# A minibinder against a GNAT acetyltransferase

The surface we are looking at is a patch of short helical stretches and a connecting loop, where hydrophobic side chains lie among acidic and polar ones. It belongs to a GNAT family acetyltransferase from Erysipelothrix, and a helical minibinder of 77 residues covers it. All the structures and outcomes here come from computation, and none from experiment.

Target sequence: MITIQTTTIEQVLPIRHKAMYPDGPITLAQTEDDLHATHYGLFIDQQCLSVITAVDHDDTIQLRKFATLPSLQNQGYGSMLLSHVLSLYNGRIILNARTSKISYYKRFGFRQTNQTFTRNDIDYCIMEVLR

Starting binder: NDVDNMSEEEKEKKIKENLERAAELAKEAKRRGHKKAADWGIRLIKLIIFLKKEGGNLKILVKWARVVIEKLEKALQ

Predicted complex (target, then binder):
Amino acid sequence: MITIQTTTIEQVLPIRHKAMYPDGPITLAQTEDDLHATHYGLFIDQQCLSVITAVDHDDTIQLRKFATLPSLQNQGYGSMLLSHVLSLYNGRIILNARTSKISYYKRFGFRQTNQTFTRNDIDYCIMEVLR
Amino acid sequence: NDVDNMSEEEKEKKIKENLERAAELAKEAKRRGHKKAADWGIRLIKLIIFLKKEGGNLKILVKWARVVIEKLEKALQ
Repeated sequence: MITIQTTTIEQVLPIRHKAMYPDGPITLAQTEDDLHATHYGLFIDQQCLSVITAVDHDDTIQLRKFATLPSLQNQGYGSMLLSHVLSLYNGRIILNARTSKISYYKRFGFRQTNQTFTRNDIDYCIMEVLR
Repeated sequence: NDVDNMSEEEKEKKIKENLERAAELAKEAKRRGHKKAADWGIRLIKLIIFLKKEGGNLKILVKWARVVIEKLEKALQ
């Protein structure tokens, strides 16, 4: 049975680690805001497969660290989680998209802003949606 | 921010102090029947200890430990 629910930082960190930082220590997966943020996970039975974190910046929700277990990517689990989480918020929602993922996020209503940056030789665009 | 001005040695000491305070608050929360808050606090104390041993960013860990204290104090009010 697939469920989507809030979850704990203990569940989120290993998923981020495996999907985003597989060649480094799990400590790369933590963020400063993690204990104030709201974490969401998609579960099959009791196993978490995909995670996303929502950080409240007063009038803006920032989605961060969107990760799906590598062996289960491209099967719609991440999209299912993202759609659900977007339905929970009103107002301005933003995220930092790798340029390769801009088209993916546009399918969920996000638009590019003029704010871009490069980090570790990867180009990002800040994308936003108003709900 | 005061953490930005701490040496790495000062951050390690602050983490230890904050975790000791968090542990005291978790014990009090459990004693007063705030089981969910106490359990959450204990889990986060263990996680911070683990991440510190794994070479975690000390600035983040000082701040996490402060959040644990804040939430436990709020639960006890």

From the binder's second helix, Arg43 forms a salt bridge with target Glu10, Leu44 rests on Leu35, and Leu47 lies against Ile9, Glu10 and Leu13. From its third helix, Ile60, Lys63, Trp64, Val67 and Lys71 reach the target stretch from Gln30 to His36. Each step makes substitutions in the best design so far and is judged against it.

## The helices over the target's loop

We begin with p.Leu51Val and p.Lys59Arg together, and predicted binding is greatly reduced. Binder Leu51 originally brushes target Leu13, Ile26, Thr27 and Gln30, while Lys59 grazes Glu32. The variant cannot be placed reliably on the target, so we have no new contacts to read and cannot divide the blame.

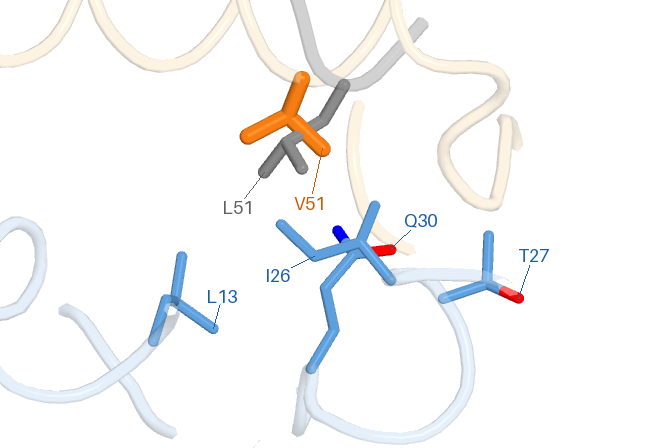
The p.Leu51Val site by target Leu13, Ile26, Thr27 and Gln30, with the old side chain gray, the new one orange and target residues blue. In every panel, a dashed line is a polar contact in that particular model; some don't hold up in repeat predictions, and the text doesn't count them.

Next comes p.Trp64Leu, which is predicted to bind far more weakly. The binder's tryptophan packs against target Ile9, Gln30, Asp34 and Leu35 and hydrogen-bonds to the backbone of Thr31. With leucine, no convincing complex emerges. Leucine is hydrophobic too, but it presumably cannot replace the broad indole ring or its hydrogen-bond donor.

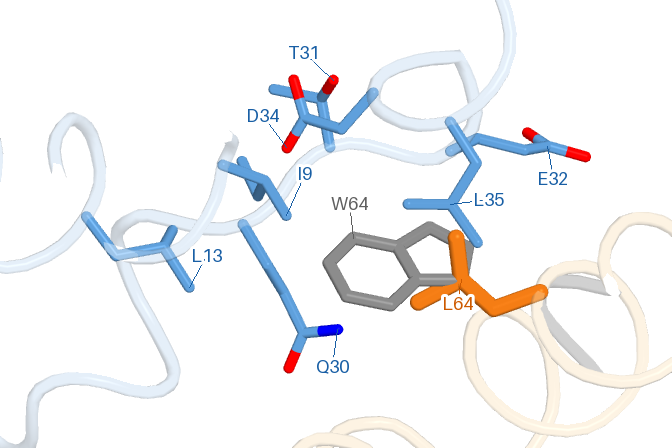
p.Trp64Leu overlaid on the earlier pose, near target Ile9, Gln30, Thr31, Asp34 and Leu35.

The third step combines p.Glu54Gln with p.Trp64Leu and is far inferior by the score. Binder Glu54 only skims target Thr27, and the variant's position is again uncertain. Since the leucine alone has a similar effect, we learn little about the glutamine.

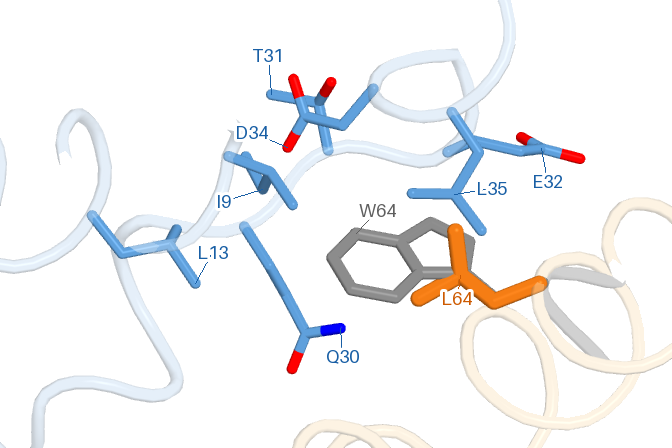
The p.Trp64Leu substitution on the earlier pose, with target Ile9, Gln30, Thr31 and Leu35.

With p.Leu61Ile, predicted affinity increases. Either side chain makes only slight contact with target Gln30. The differences appear nearby: binder Leu51 now packs against Thr27, and Leu47 loses its packing on Ile9. The branched isoleucine may adjust how the helices sit, an indirect effect. We carry Ile61 forward.

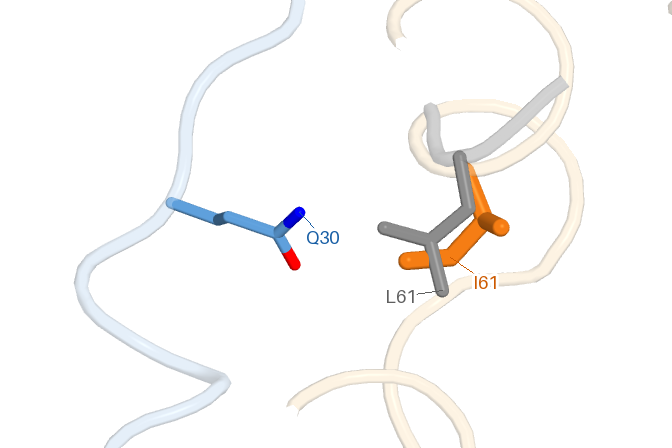
p.Leu61Ile beside target Gln30.

Now take p.Glu54Lys with p.Trp64Phe: predicted affinity falls sharply. Binder Glu54 lightly touches target Pro25 and Thr27, and Trp64 has its original contacts, but the variant finds no dependable placement. Phenylalanine is aromatic, yet smaller and unable to donate the hydrogen bond to Thr31. That is a plausible cause, although the lysine may contribute.

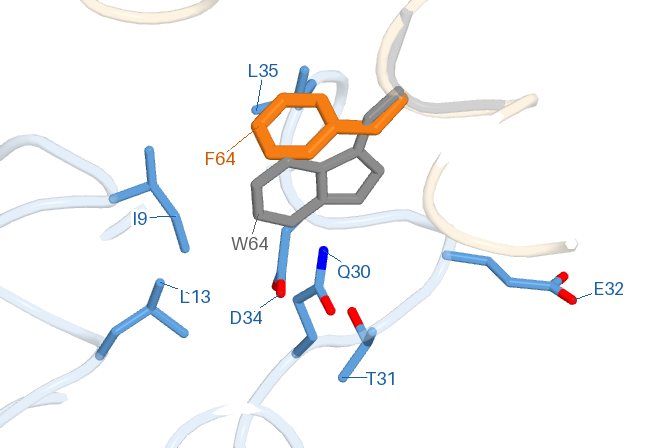
p.Trp64Phe superimposed on the earlier pose, among target Ile9, Gln30, Thr31, Asp34 and Leu35.

## The charged and aromatic rim

For p.Arg43Lys, predicted binding is reduced. The binder's arginine forms a salt bridge with target Glu10, whereas lysine scarcely reaches it. The charge is the same, so the reach and hydrogen-bonding geometry of the guanidinium group probably matter.

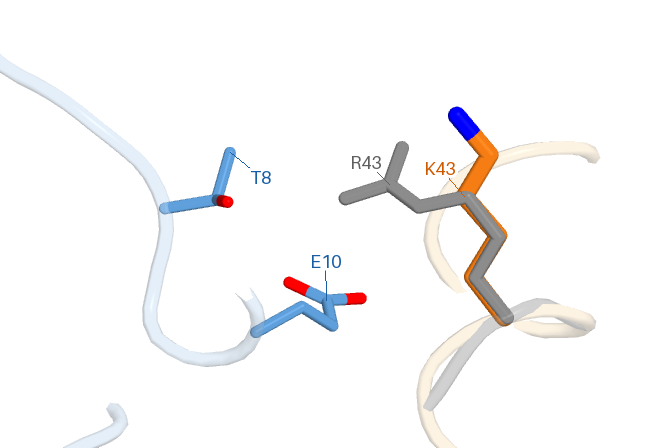
p.Arg43Lys with target Thr8 and Glu10.

The following step, p.Glu54His, is inferior by the score. Histidine brushes target Pro25 and Thr27 just as glutamate does, so the contacts offer no explanation.

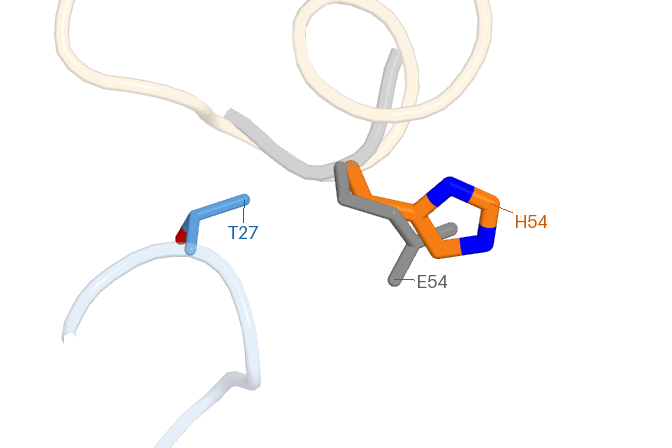
p.Glu54His next to target Thr27.

When we make p.Lys63Ile, the binder is predicted to bind more tightly. Lysine both packs against target Glu32 and forms a salt bridge with it; isoleucine keeps only the packing. An exposed salt bridge can be worth little once we pay for displacing water and restraining a flexible chain, which may explain the result. Ile63 joins Ile61 in the best design so far.

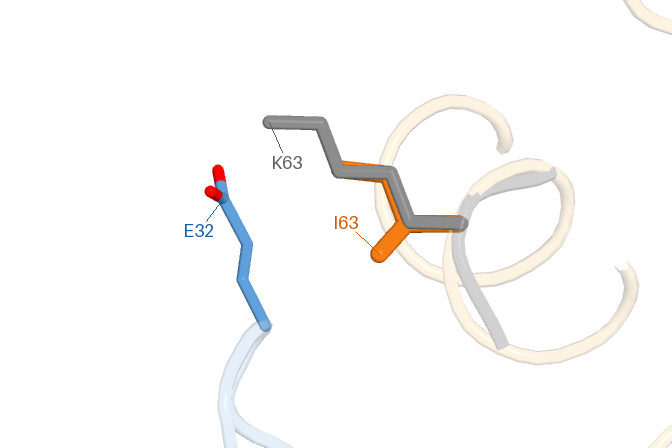
p.Lys63Ile alongside target Glu32.

The pair p.Phe50Tyr and p.Glu70Arg lowers predicted affinity. Binder Phe50 packs against target Ile26, while tyrosine only grazes it. At position 70, glutamate's faint contact with His36 gives way to an arginine with no lasting partner. Either loss could be responsible.

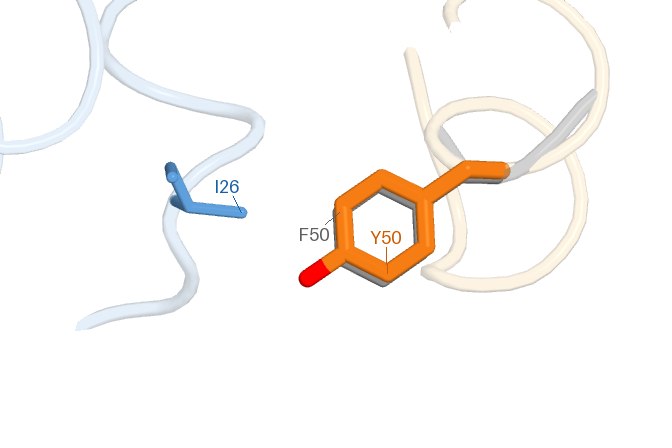
p.Phe50Tyr near target Ile26.

## The hydrophobic centre and its neighbours

Here p.Trp64Leu returns, now with Ile61 and Ile63 present, and predicted binding is again greatly reduced. The variant has no trustworthy pose. Those isoleucines evidently cannot make up for the tryptophan's packing across the target and its bond to Thr31.

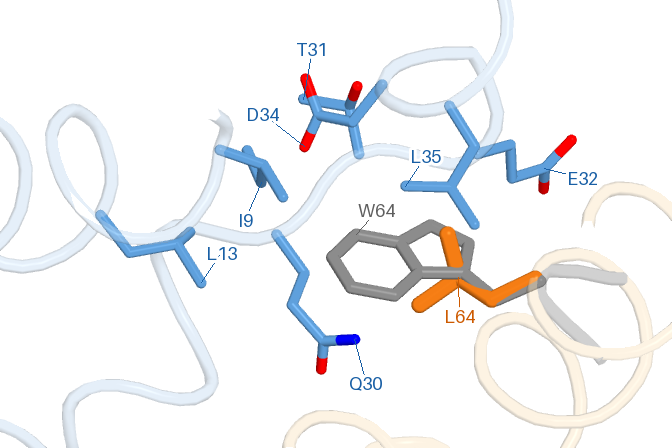
p.Trp64Leu laid over the preceding design's pose, facing target Ile9, Gln30, Thr31 and Leu35.

With p.Leu47Asn, the design is predicted to bind much more weakly. Binder Leu47 lies against target Glu10 and Leu13, and with asparagine the complex is left unresolved. A short, polar amide is probably a poor partner for a leucine and the carbon stem of a glutamate.

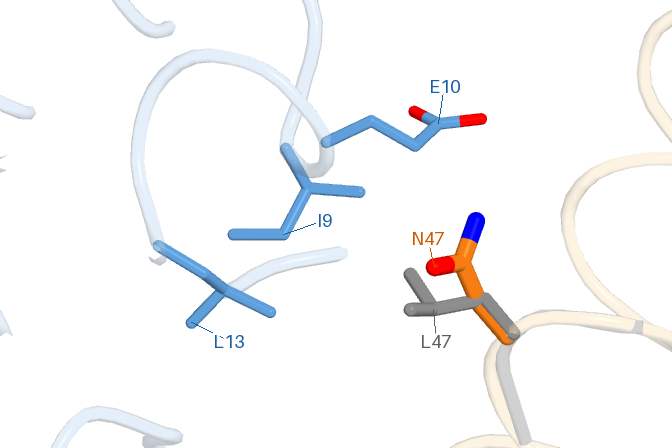
p.Leu47Asn overlaid on the earlier pose, by target Ile9, Glu10 and Leu13.

Then p.Phe50Asn proves inferior by the score. Asparagine makes no persistent contact where phenylalanine covers target Ile26, and binder Leu47 also loses its packing on Leu13. The ring appears to provide hydrophobic cover and may support its neighbour as well.

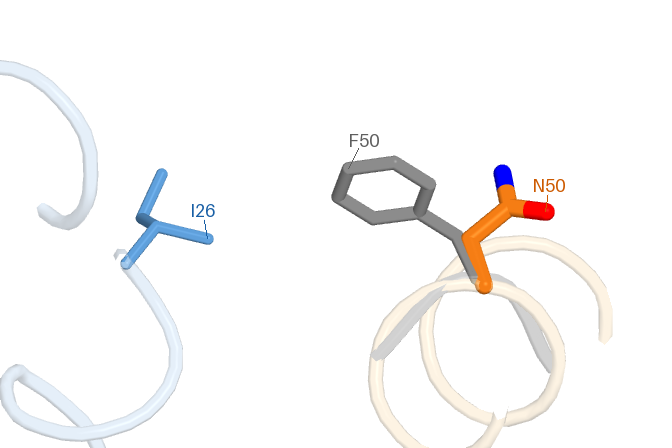
p.Phe50Asn opposite target Ile26.

Predicted affinity drops steeply with p.Trp64Thr, and no reliable binding arrangement is found. Threonine offers a hydroxyl, but it is probably much too short to reach the Thr31 backbone or span the target from Ile9 to Leu35. Like leucine and phenylalanine, it is smaller than the tryptophan it replaces.

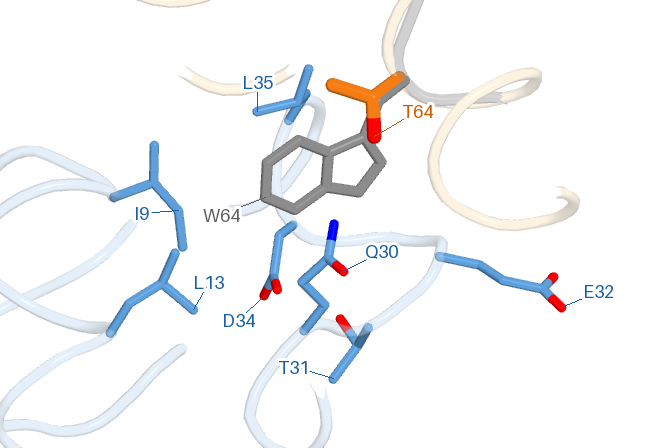
p.Trp64Thr on the earlier pose, surrounded by target Ile9, Gln30, Thr31, Asp34 and Leu35.

Combining p.Ala38Ser and p.Leu44Ala reduces predicted binding. Binder position 38 has no stable target contact before or after, while Ala44 loses the leucine's packing against target Leu35. Elsewhere, binder Leu47 regains Ile9 and Leu51 loses its packing on Gln30. Uncovering Leu35 is the likelier cause, though this step does not isolate it.

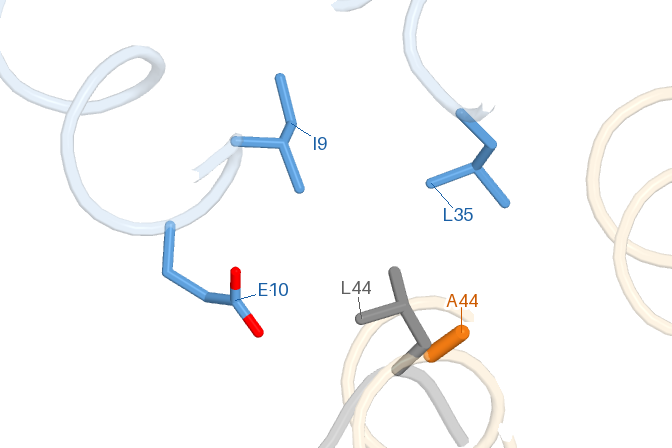
p.Leu44Ala with target Ile9, Glu10 and Leu35.

On p.Leu47Met, predicted affinity decreases. Methionine keeps the leucine's contacts with target Glu10 and Leu13 and adds Ile9, so the contacts alone do not account for this. Perhaps its flexibility carries a cost. Taken with the asparagine, it suggests that this position needs leucine's shape as well as its hydrophobicity.

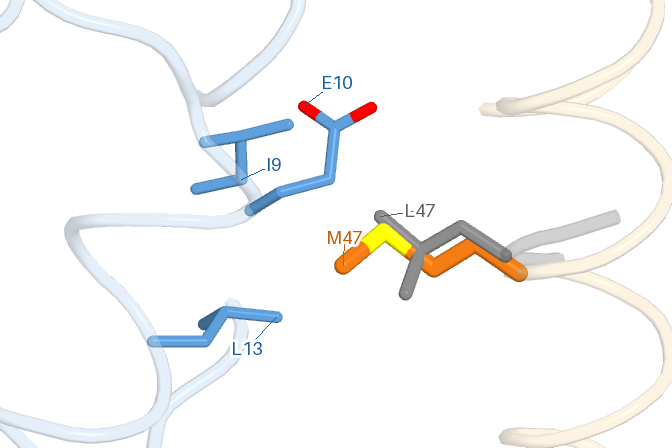
p.Leu47Met against target Ile9, Glu10 and Leu13.

## Around target Thr27 and His36

The variant p.Leu51Gly is far inferior by the score. Binder Leu51 by now packs against target Thr27 and Gln30, and without it the binder has no well-defined position. Glycine removes the side chain and tends to destabilize helices. The earlier valine variant, though it carries another substitution, also fits a need for leucine's reach.

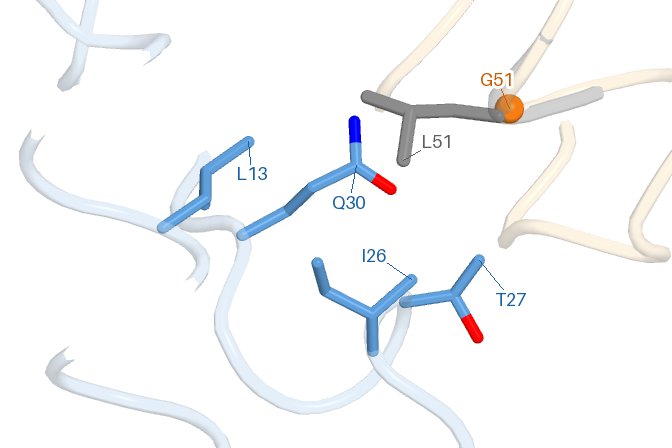
p.Leu51Gly superimposed on the earlier pose, near target Leu13, Ile26, Thr27 and Gln30.

With p.Gly56Ser and p.Val67Ala together, predicted binding is improved. In the binder's loop, Gly56 only skims target Thr27 and Gln30; serine packs against Thr27 and hydrogen-bonds to Gln30. Ala67 retains valine's contacts with Leu35 and His36, while binder Ile60 stops packing against Thr31 and Glu32. The new hydrogen bond is an attractive explanation, but alanine also favors helices, and we cannot separate the two. Both are kept.

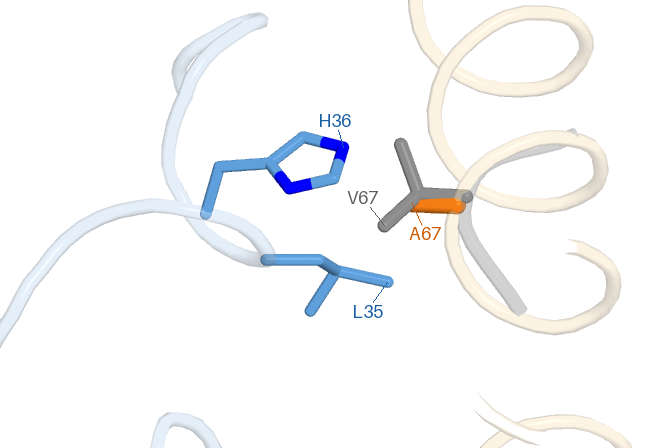
p.Val67Ala beside target Leu35 and His36.

## The whole interface

That gives the best design overall, carrying p.Gly56Ser, p.Leu61Ile, p.Lys63Ile and p.Val67Ala. It is predicted to bind far more tightly than the starting design, with a confidently modelled interface.

Final binder: NDVDNMSEEEKEKKIKENLERAAELAKEAKRRGHKKAADWGIRLIKLIIFLKKEGSNLKIIVIWARAVIEKLEKALQ

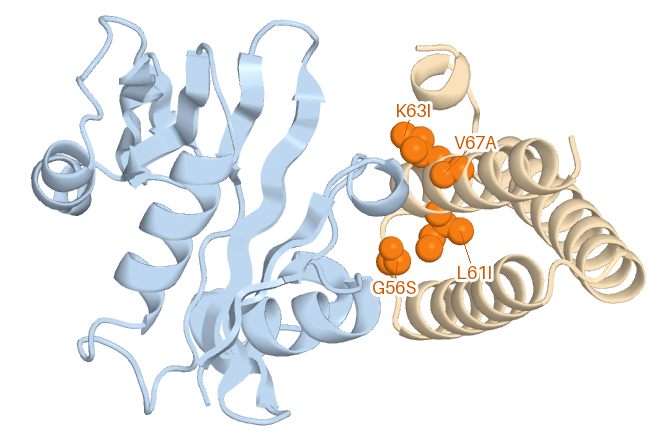
The final complex, with the target pale blue, the binder pale orange and side chains that differ from the start as orange spheres.

So what does this target want? The predictions favor a tryptophan at binder position 64, spanning target Ile9, Gln30, Asp34 and Leu35 and bonding to the Thr31 backbone. Around it they favor leucine at 47, against Glu10, and at 51, against Thr27 and Gln30. Phenylalanine at 50 is preferred near Ile26 and, less certainly, leucine at 44 over Leu35.

At the edges, they favor arginine at 43 for Glu10, isoleucine at 61, and isoleucine at 63 beside Glu32, which forms a salt bridge with binder Lys59 in the final model. Serine at 56 and alanine at 67 are supported as a pair, and Lys71 keeps its hydrogen bond to the Leu35 backbone, though it is never varied. Above all, the predictions argue against shrinking Trp64, stripping the side chain from Leu51 or putting a small polar residue at 47. They also caution against assuming that a similar side chain will serve, as lysine at 43 and methionine at 47 illustrate.